Designing an antibody Fv against a staphylococcal HAD hydrolase-like protein

The binder covers a surface made of a long loop, the short strand that follows it and a neighboring helix. This surface belongs to a HAD hydrolase-like protein from Staphylococcus pseudintermedius.

Target sequence: MSVASDAYFIGDHFDNDILGAMQVGWKAIWYNRRNRPQTDMTKQPTKTVMTEKALFEAIQNIIESA

Starting Fv: VH: QVQLLQSGAELVRPGASVTLSCKASGYTFTDYHIHWVKQTPVRGLDWIGAFDPETGQTASNQKVKGRAILTADKSSSTAYMELRSLTSEDSAVYYCTRFDGLIGFGVWGTGTTVTVSS VL: DVLMTQTPLSLPVSLGGQASISCRSSQSLLSKYGNNELEWYLQKPGQSPKLLIYKASNRFSGVPDRFSGSGSGTDFTLKISRVETEDLGVYYCFQTYKEPATFGGGTKLEIK

Here is the predicted structure of the unmutated complex.
């Protein structure tokens, strides 16, 4: 058995990538470097990161949690 | 233990403004949106708006648009809602709540009672 | 705005009995991914609301299995079997399909 962990998706398109992943139960990190507006604030990624440094740190946190 | 601690009761006059605070603890503040919900005996629960501490983006219900200003202070992990031009219709209990995109509002604040009285 | 209509407004039940609460939306809450963006909350007297059910039928952590949600599209039901005193309060349905998010008007569950 693999160690149980949550599946993560990382993407930069909110409506197609992030929402789609979360609808099937994946956690999702939105790389929103341009601070693109959400069209509906009642939908939320698991985490939003806006810089490459923050993205790297988020990935490292996932690896350390596995 | 994830907690949202709200400021104490407010008694204000019509036409004034009030600022409510919501201090978060037990989690990374910028990882979740904070939503605000109004409660009155007549109307029950009403969604006011949302704030994303990571991006600074906001949305608000048309019913309070322009009067509700949602902000936060990342250094203190505190969300704020300022309500301007108060009327008796704004007398309510106001909750902050943490939104989880997979499940919804799993963590609620303790509520702040605002009374608008002349 | 999506209108959420709950019935009944007040629901007296006997302890140990069964309760059924209806929520209807003015438009479908079924997403293109097959999930209904409908939640149920309970507010007990003197407390903040608490999440019971998400995506129409999934129980939140710690919610007893005597609570069950069902329905799809525009018609949703919360059922409570073997009602206990800690179940008393006001139940709200809530949609996150379309901004602004909206609550139903509430259903007060009470004894008798």
């Amino acid at each position: 058995m693999s160690v149980a962990s949550d599946a993560y998706f990382i993407g930069d398109h909110f409506d197609n990538d992030i929402l789609g992943a979360m609808q099937v139960g994946w956690k999702a990190i939105w790389y929103n470097r341009r601070n693109r507006p959400q069209t509906d604030m009642t939908k939320q990624p698991t985490k939003t990161v806006m810089t490459e440094k923050a993205l790297f740190e988020a990935i490292q946190n996932i690896i350390e949690s596995a | 233990q994830v907690q949202l601690l709200q400021s104490g009761a407010e008694l204000v006059r019509p036409g004034a403004s009030v600022t409510l605070s919501c201090k978060a603890s037990g989690y990374t503040f910028t990882d979740y949106h904070i939503h605000w919900v109004k409660q009155t005996p007549v109307r029950g629960l009403d969604w006011i708006g949302a704030f994303d501490p990571e991006t600074g983006q906001t949305a608000s219900n048309q019913k309070v648009k322009g009067r509700a200003i949602l902000t936060a202070d990342k250094s203190s992990s505190t969300a704020y809602m300022e309500l301007r031009s108060l009327t008796s219709e704004d007398s309510a209990v106001y909750y902050c709540t943490r939104f989880d995109g997979l499940i919804g509002f799993g963590v609620w604040g303790t509520g702040t009672t605002v009374t608008v009285s002349s | 705005d999506v209108l959420m209509t709950q019935t009944p407004l007040s629901l007296p039940v006997s302890l140990g009995g069964q309760a059924s609460i209806s929520c209807r939306s003015s438009q479908s809450l079924l997403s293109k991914y097959g999930n209904n963006e409908l939640e149920w909350y309970l507010q007990k007297p003197g407390q903040s609301p608490k999440l019971l059910i998400y995506k129409a039928s999934n129980r939140f952590s710690g919610v007893p299995d005597r609570f069950s949600g069902s329905g799809s599209g525009t018609d949703f039901t919360l059922k409570i079997s073997r009602v206990e005193t800690e179940d008393l309060g006001v139940y709200y349905c809530f949609q996150t399909y379309k901004e602004p998010a909206t609550f139903g008007g509430g259903t007060k569950l009470e004894i008798k």

HC and LC mark residues of the binder's heavy and light chains, numbered sequentially along each chain. All structures and outcomes here are model-based predictions, untested by experiment. Each trial mutates the best design so far, the incumbent, and is compared with it.

Trial 1 pairs HC G101R in CDR-H3 with LC E37R in CDR-L1, and predicted binding suffers. Both mutations add a long, positive side chain. Neither the starting design nor this variant has a reliable pose, so contacts cannot explain the loss.

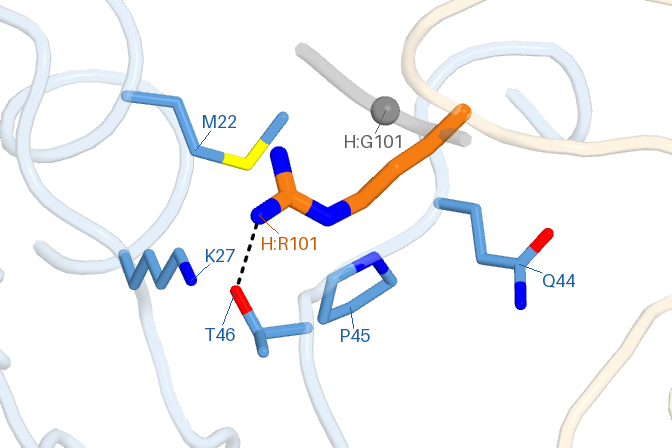
HC G101R with target M22, K27 and Q44, showing the old side chain in gray, the new in orange and target residues in blue. These views use one predicted model apiece and draw its polar contacts as dashes; the discussion ignores those that don't recur across predictions.

Trial 2 makes HC D52E and HC T58D in CDR-H2, and the computed effect is about neutral. Lengthening one acidic side chain and adding another leaves the pose uncertain, and the incumbent stays.

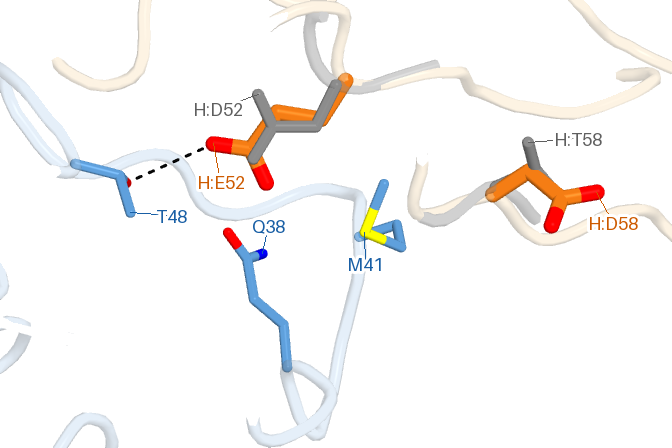
HC D52E and HC T58D with target Q38, M41 and T48.

With LC Y33W and LC E37T in trial 3, predicted affinity falls. CDR-L1 gains a larger ring and loses a negative charge, but without a dependable pose the cause remains open.

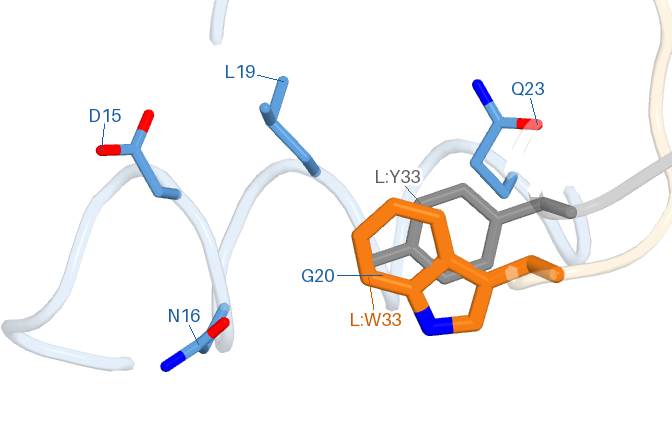
LC Y33W with target D15, L19 and Q23.

Trial 4 tests HC H33F in CDR-H1, and modelled binding is essentially unaffected. Contacts can now be read: the phenyl ring rests against target Q38, M41 and Q44, and the residue's backbone hydrogen-bonds to Q44. They bring no clear advantage, and the mutation is not kept.

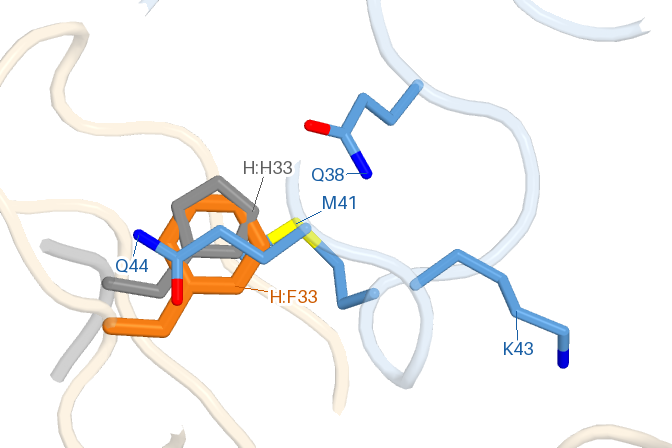
HC H33F with target Q38, M41 and Q44.

Trial 5 combines HC T58I and LC Y33L, with an unfavorable predicted effect. Each trades a hydroxyl-bearing side chain for an aliphatic one. The binder's placement is too uncertain to say why this hurts.

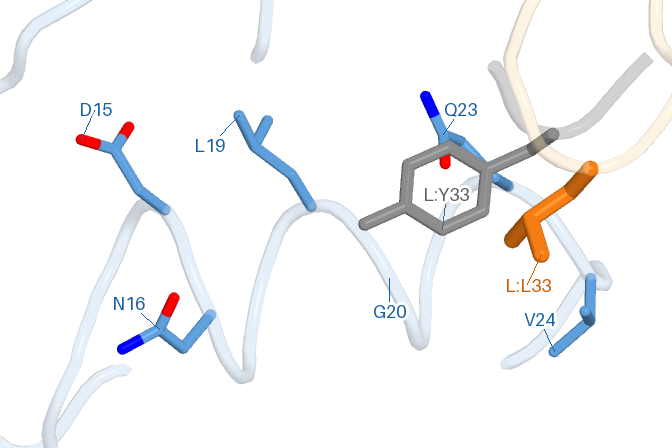
LC Y33L with target L19, G20 and Q23.

With HC G101L alone in trial 6, computed affinity falls. Again there is no trustworthy pose. Glycine permits tight turns and close approaches that leucine hinders, which may matter in CDR-H3.

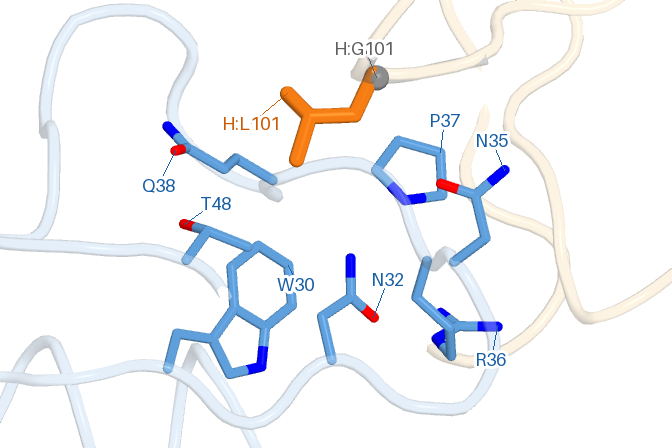
HC G101L, with the old binder laid onto the new pose, beside target W30, N35, R36 and Q38.

Trial 7 makes HC E54T in CDR-H2, and predicted binding improves greatly. The glutamate design has no settled pose, whereas the threonine lies against target T48 and M50, at the end of the strand. A short, uncharged side chain probably suits this partly nonpolar patch better than a carboxylate, which is costly to remove from water. This variant becomes the incumbent.

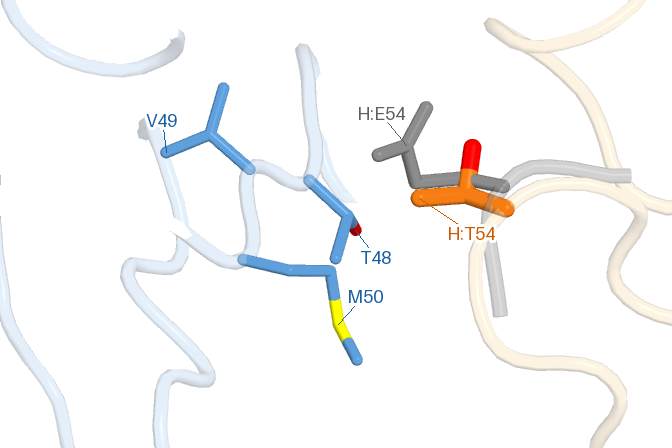
HC E54T with target T48, V49 and M50.

Trial 8 introduces HC F99W in CDR-H3, and the computed effect is strongly unfavorable. Tryptophan keeps phenylalanine's contact with target T42 and adds a hydrogen bond to its backbone. However, HC Y32 loses contact with target Q44, and the hydrogen bonds from HC H35 and HC G101 to the backbone of target M41 and Q44 disappear. The larger ring seems to displace the target loop, so one local gain costs several neighbors their hold.

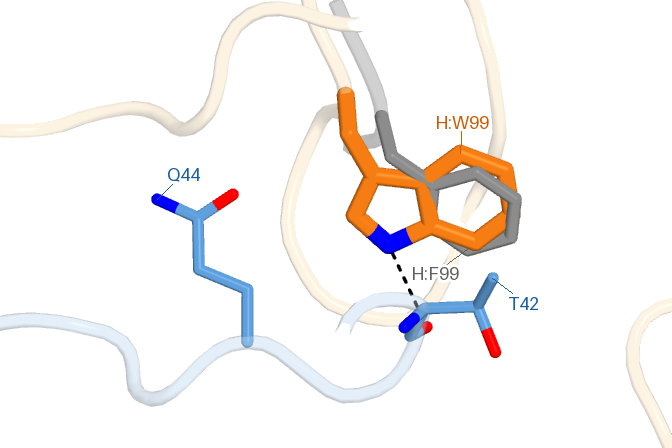
HC F99W with target T42 and Q44.

With HC D52Q and HC G101D in trial 9, predicted affinity falls. HC position 52 stays peripheral, grazing target M41 and now T48. HC D101 meets target M22 and forms a salt bridge with K27, but glycine's backbone-to-backbone hydrogen bond with target Q44 goes, as does the bond from HC H35 to target M41. The new charge pair apparently cannot replace them.

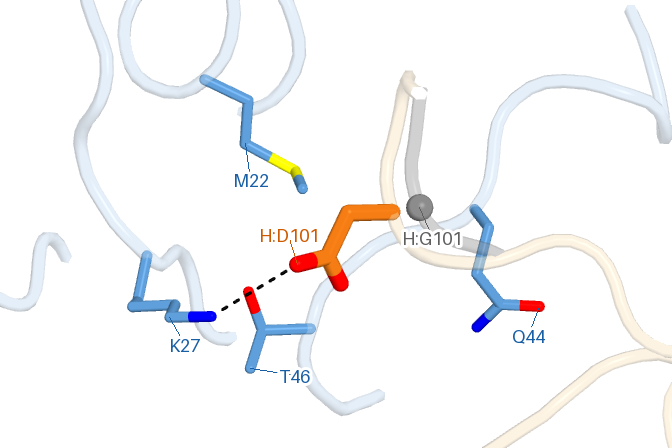
HC G101D with target M22, K27 and Q44.

Trial 10 joins the reversion HC T54E to HC L102N in CDR-H3, and modelled binding suffers badly. In the incumbent, the threonine touches target T48 and M50, while the leucine nestles among L19, M22, Q23 and K43. The variant has no reliable pose. Restoring glutamate could explain this by itself, so the cost of the polar asparagine is unknown.

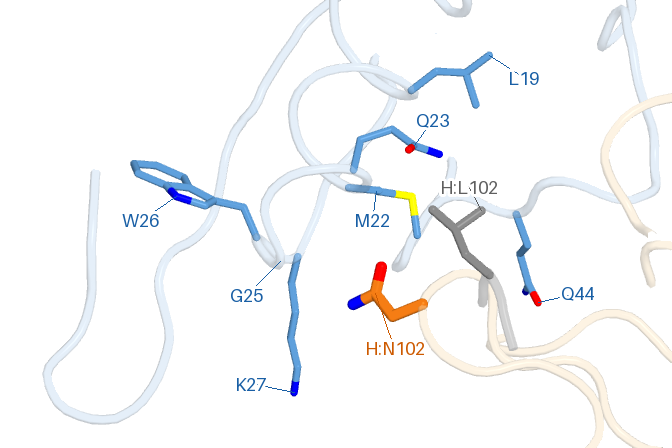
HC L102N with target L19, M22 and Q23.

Trial 11 pairs HC T54Y with LC T96M in CDR-L3, and the predicted effect is strongly unfavorable. In the incumbent, LC T96 sits against target T42 and bonds through its backbone to K43. With both threonines enlarged, the pose becomes uncertain. Crowding is plausible at either site.

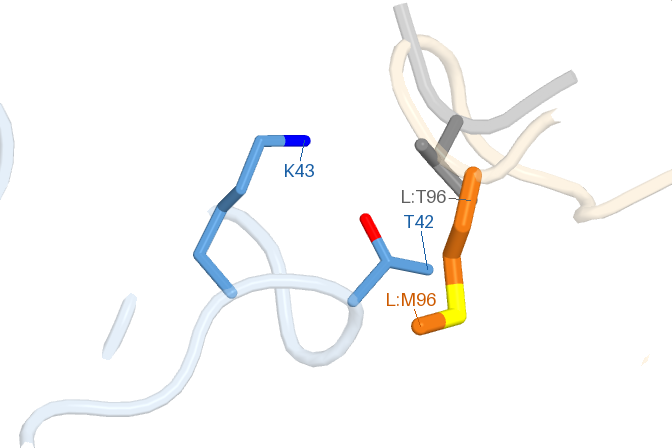
LC T96M with target T42 and K43.

With HC F99Y in trial 12, expected affinity falls. Phenylalanine packs against target T42, but tyrosine only brushes T42 and Q44. The light chain gains hydrogen bonds to target Q23 and T42, while HC H33 and HC H35 lose theirs to the target M41 backbone and HC Y32 leaves Q44. Even one added hydroxyl appears to disturb the heavy chain's grip on the loop.

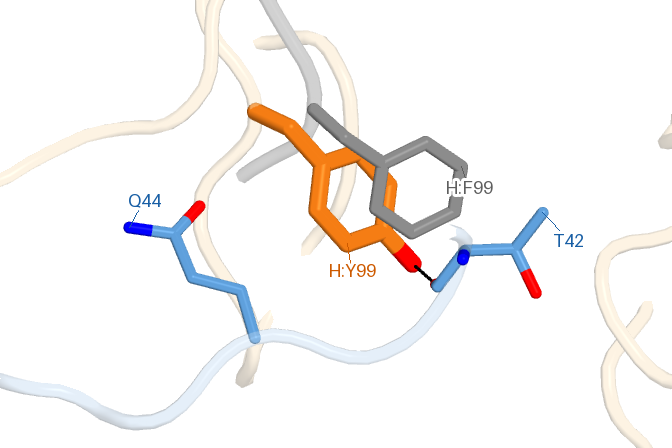
HC F99Y with target T42 and Q44.

Trial 13 makes LC T96S, and predicted binding is about unchanged. Serine retains the contacts with target T42 and K43 and adds a bond from its backbone to T42, while LC E99 comes against target D40. The threonine methyl group seems dispensable, but the incumbent stays.

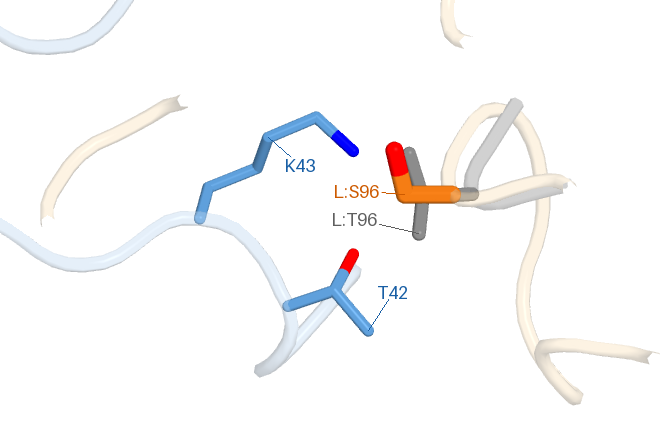
LC T96S with target T42 and K43.

Trial 14 combines HC H33N and HC F99T, and the computed effect is favorable. Asparagine preserves histidine's hydrogen bonds with target Q38, M41 and Q44, though not its packing. Threonine still touches target T42 and adds a hydrogen bond to its backbone.

Nearby, HC H35 gains packing against target M41 as HC A59 loses it, and LC T96 gains a hydrogen bond to target K43. LC E99 gives up a bond to the target M41 backbone but escapes the like charge of D40. Smaller polar residues may let the loop seat better, although neither mutation can be credited alone. Both are carried forward.

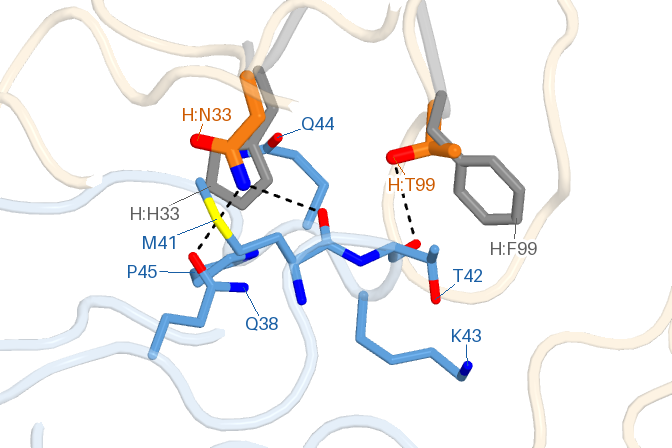
HC H33N and HC F99T with target Q38, M41, T42 and Q44.

With HC L102F and LC E37D in trial 15, predicted affinity falls. Phenylalanine adds target L19 to leucine's contacts with M22, Q23 and K43, and aspartate keeps glutamate's salt bridge to K43. Packing grows elsewhere too, yet HC T99 loses its bond to the target T42 backbone. That loss may outweigh the extra packing, and either mutation could be responsible.

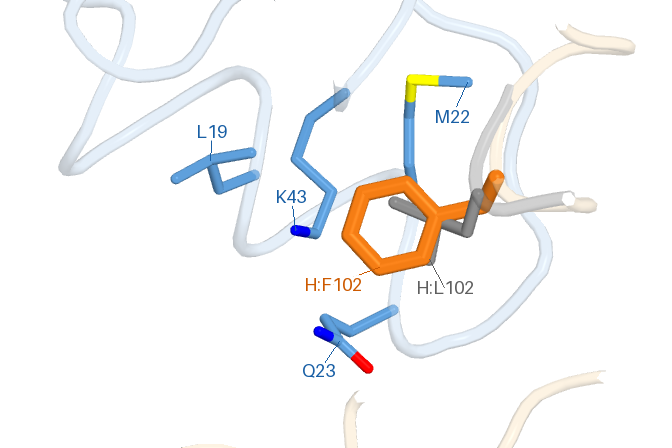
HC L102F with target L19, M22, Q23 and K43.

Trial 16 makes HC G101W and HC L102E, and modelled binding suffers severely. Tryptophan reaches target W26 and K27 but forfeits glycine's backbone bond with Q44. Of leucine's partners, glutamate keeps only target M22. Despite some new contacts elsewhere, HC Y32 and HC H35 lose packing on the loop, and HC T99 loses its bond to target T42. Bulk at the glycine and charge against the helix probably both cost something.

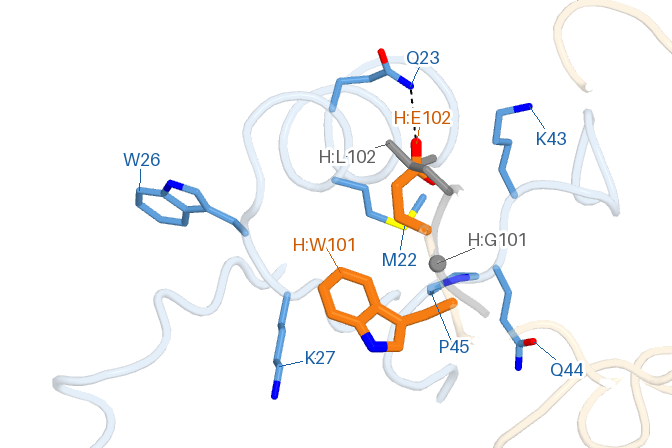
HC G101W and HC L102E with target M22, W26, K27 and Q44.

Trial 17 pairs HC Y32F in CDR-H1 with HC T58V in CDR-H2, and the predicted effect is favorable. Both mutations remove a hydroxyl while preserving contacts: the ring still lies on target Q44, and valine, like threonine, only skims M41. HC N33 gains packing against target M41. Slightly closer seating or easier removal of water may help, but the contacts explain little. Both mutations are kept.

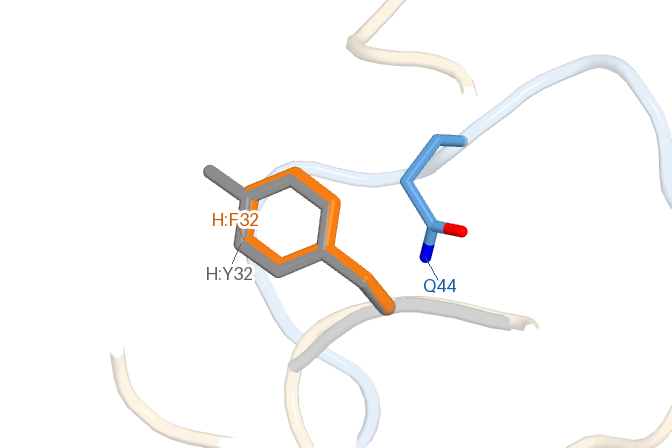
HC Y32F with target Q44.

This last incumbent is the best design overall and is predicted to bind far better than the start, with a confidently modelled interface. It carries HC Y32F, H33N, E54T, T58V and F99T, with the light chain unchanged.

Final Fv: VH: QVQLLQSGAELVRPGASVTLSCKASGYTFTDFNIHWVKQTPVRGLDWIGAFDPTTGQVASNQKVKGRAILTADKSSSTAYMELRSLTSEDSAVYYCTRTDGLIGFGVWGTGTTVTVSS VL: DVLMTQTPLSLPVSLGGQASISCRSSQSLLSKYGNNELEWYLQKPGQSPKLLIYKASNRFSGVPDRFSGSGSGTDFTLKISRVETEDLGVYYCFQTYKEPATFGGGTKLEIK

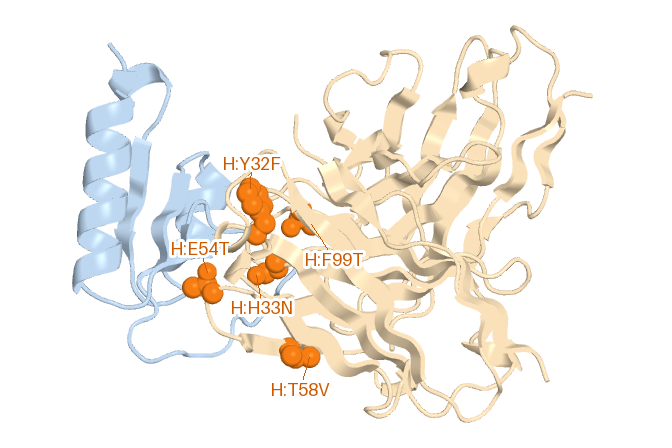
The whole final complex, with the target pale blue, the binder pale orange and side chains that differ from the start as orange spheres.

The predictions favor a binder that holds the target loop from Q38 to Q44, largely by its backbone. Compact polar side chains do this: HC N33 and HC H35 bond to the backbone of target M41, and HC T99 to that of T42, while HC G101 pairs with the backbone of Q44. Around them, HC F32 lays a ring on target Q44, HC A50, Q57 and A59 surround target M41, and a small residue at LC position 96, threonine or serine, meets target T42 and K43.

Beside the loop, the clearest predicted gain comes from small, neutral HC T54 against target T48 and M50. The target helix is covered by aliphatic HC L102 and aromatic LC Y33, while acidic HC D31 and LC E37 pair with target K47 and K43, respectively.

The predictions disfavor glutamate, and possibly bulk, at HC position 54, and rings larger than phenylalanine at HC position 99. Every variant replacing HC G101, HC L102, LC Y33 or LC E37 also fares worse, although only the glycine is tested alone. Above all, they favor keeping the hydrogen bonds to the target loop's backbone over trading them for new contacts at its edges.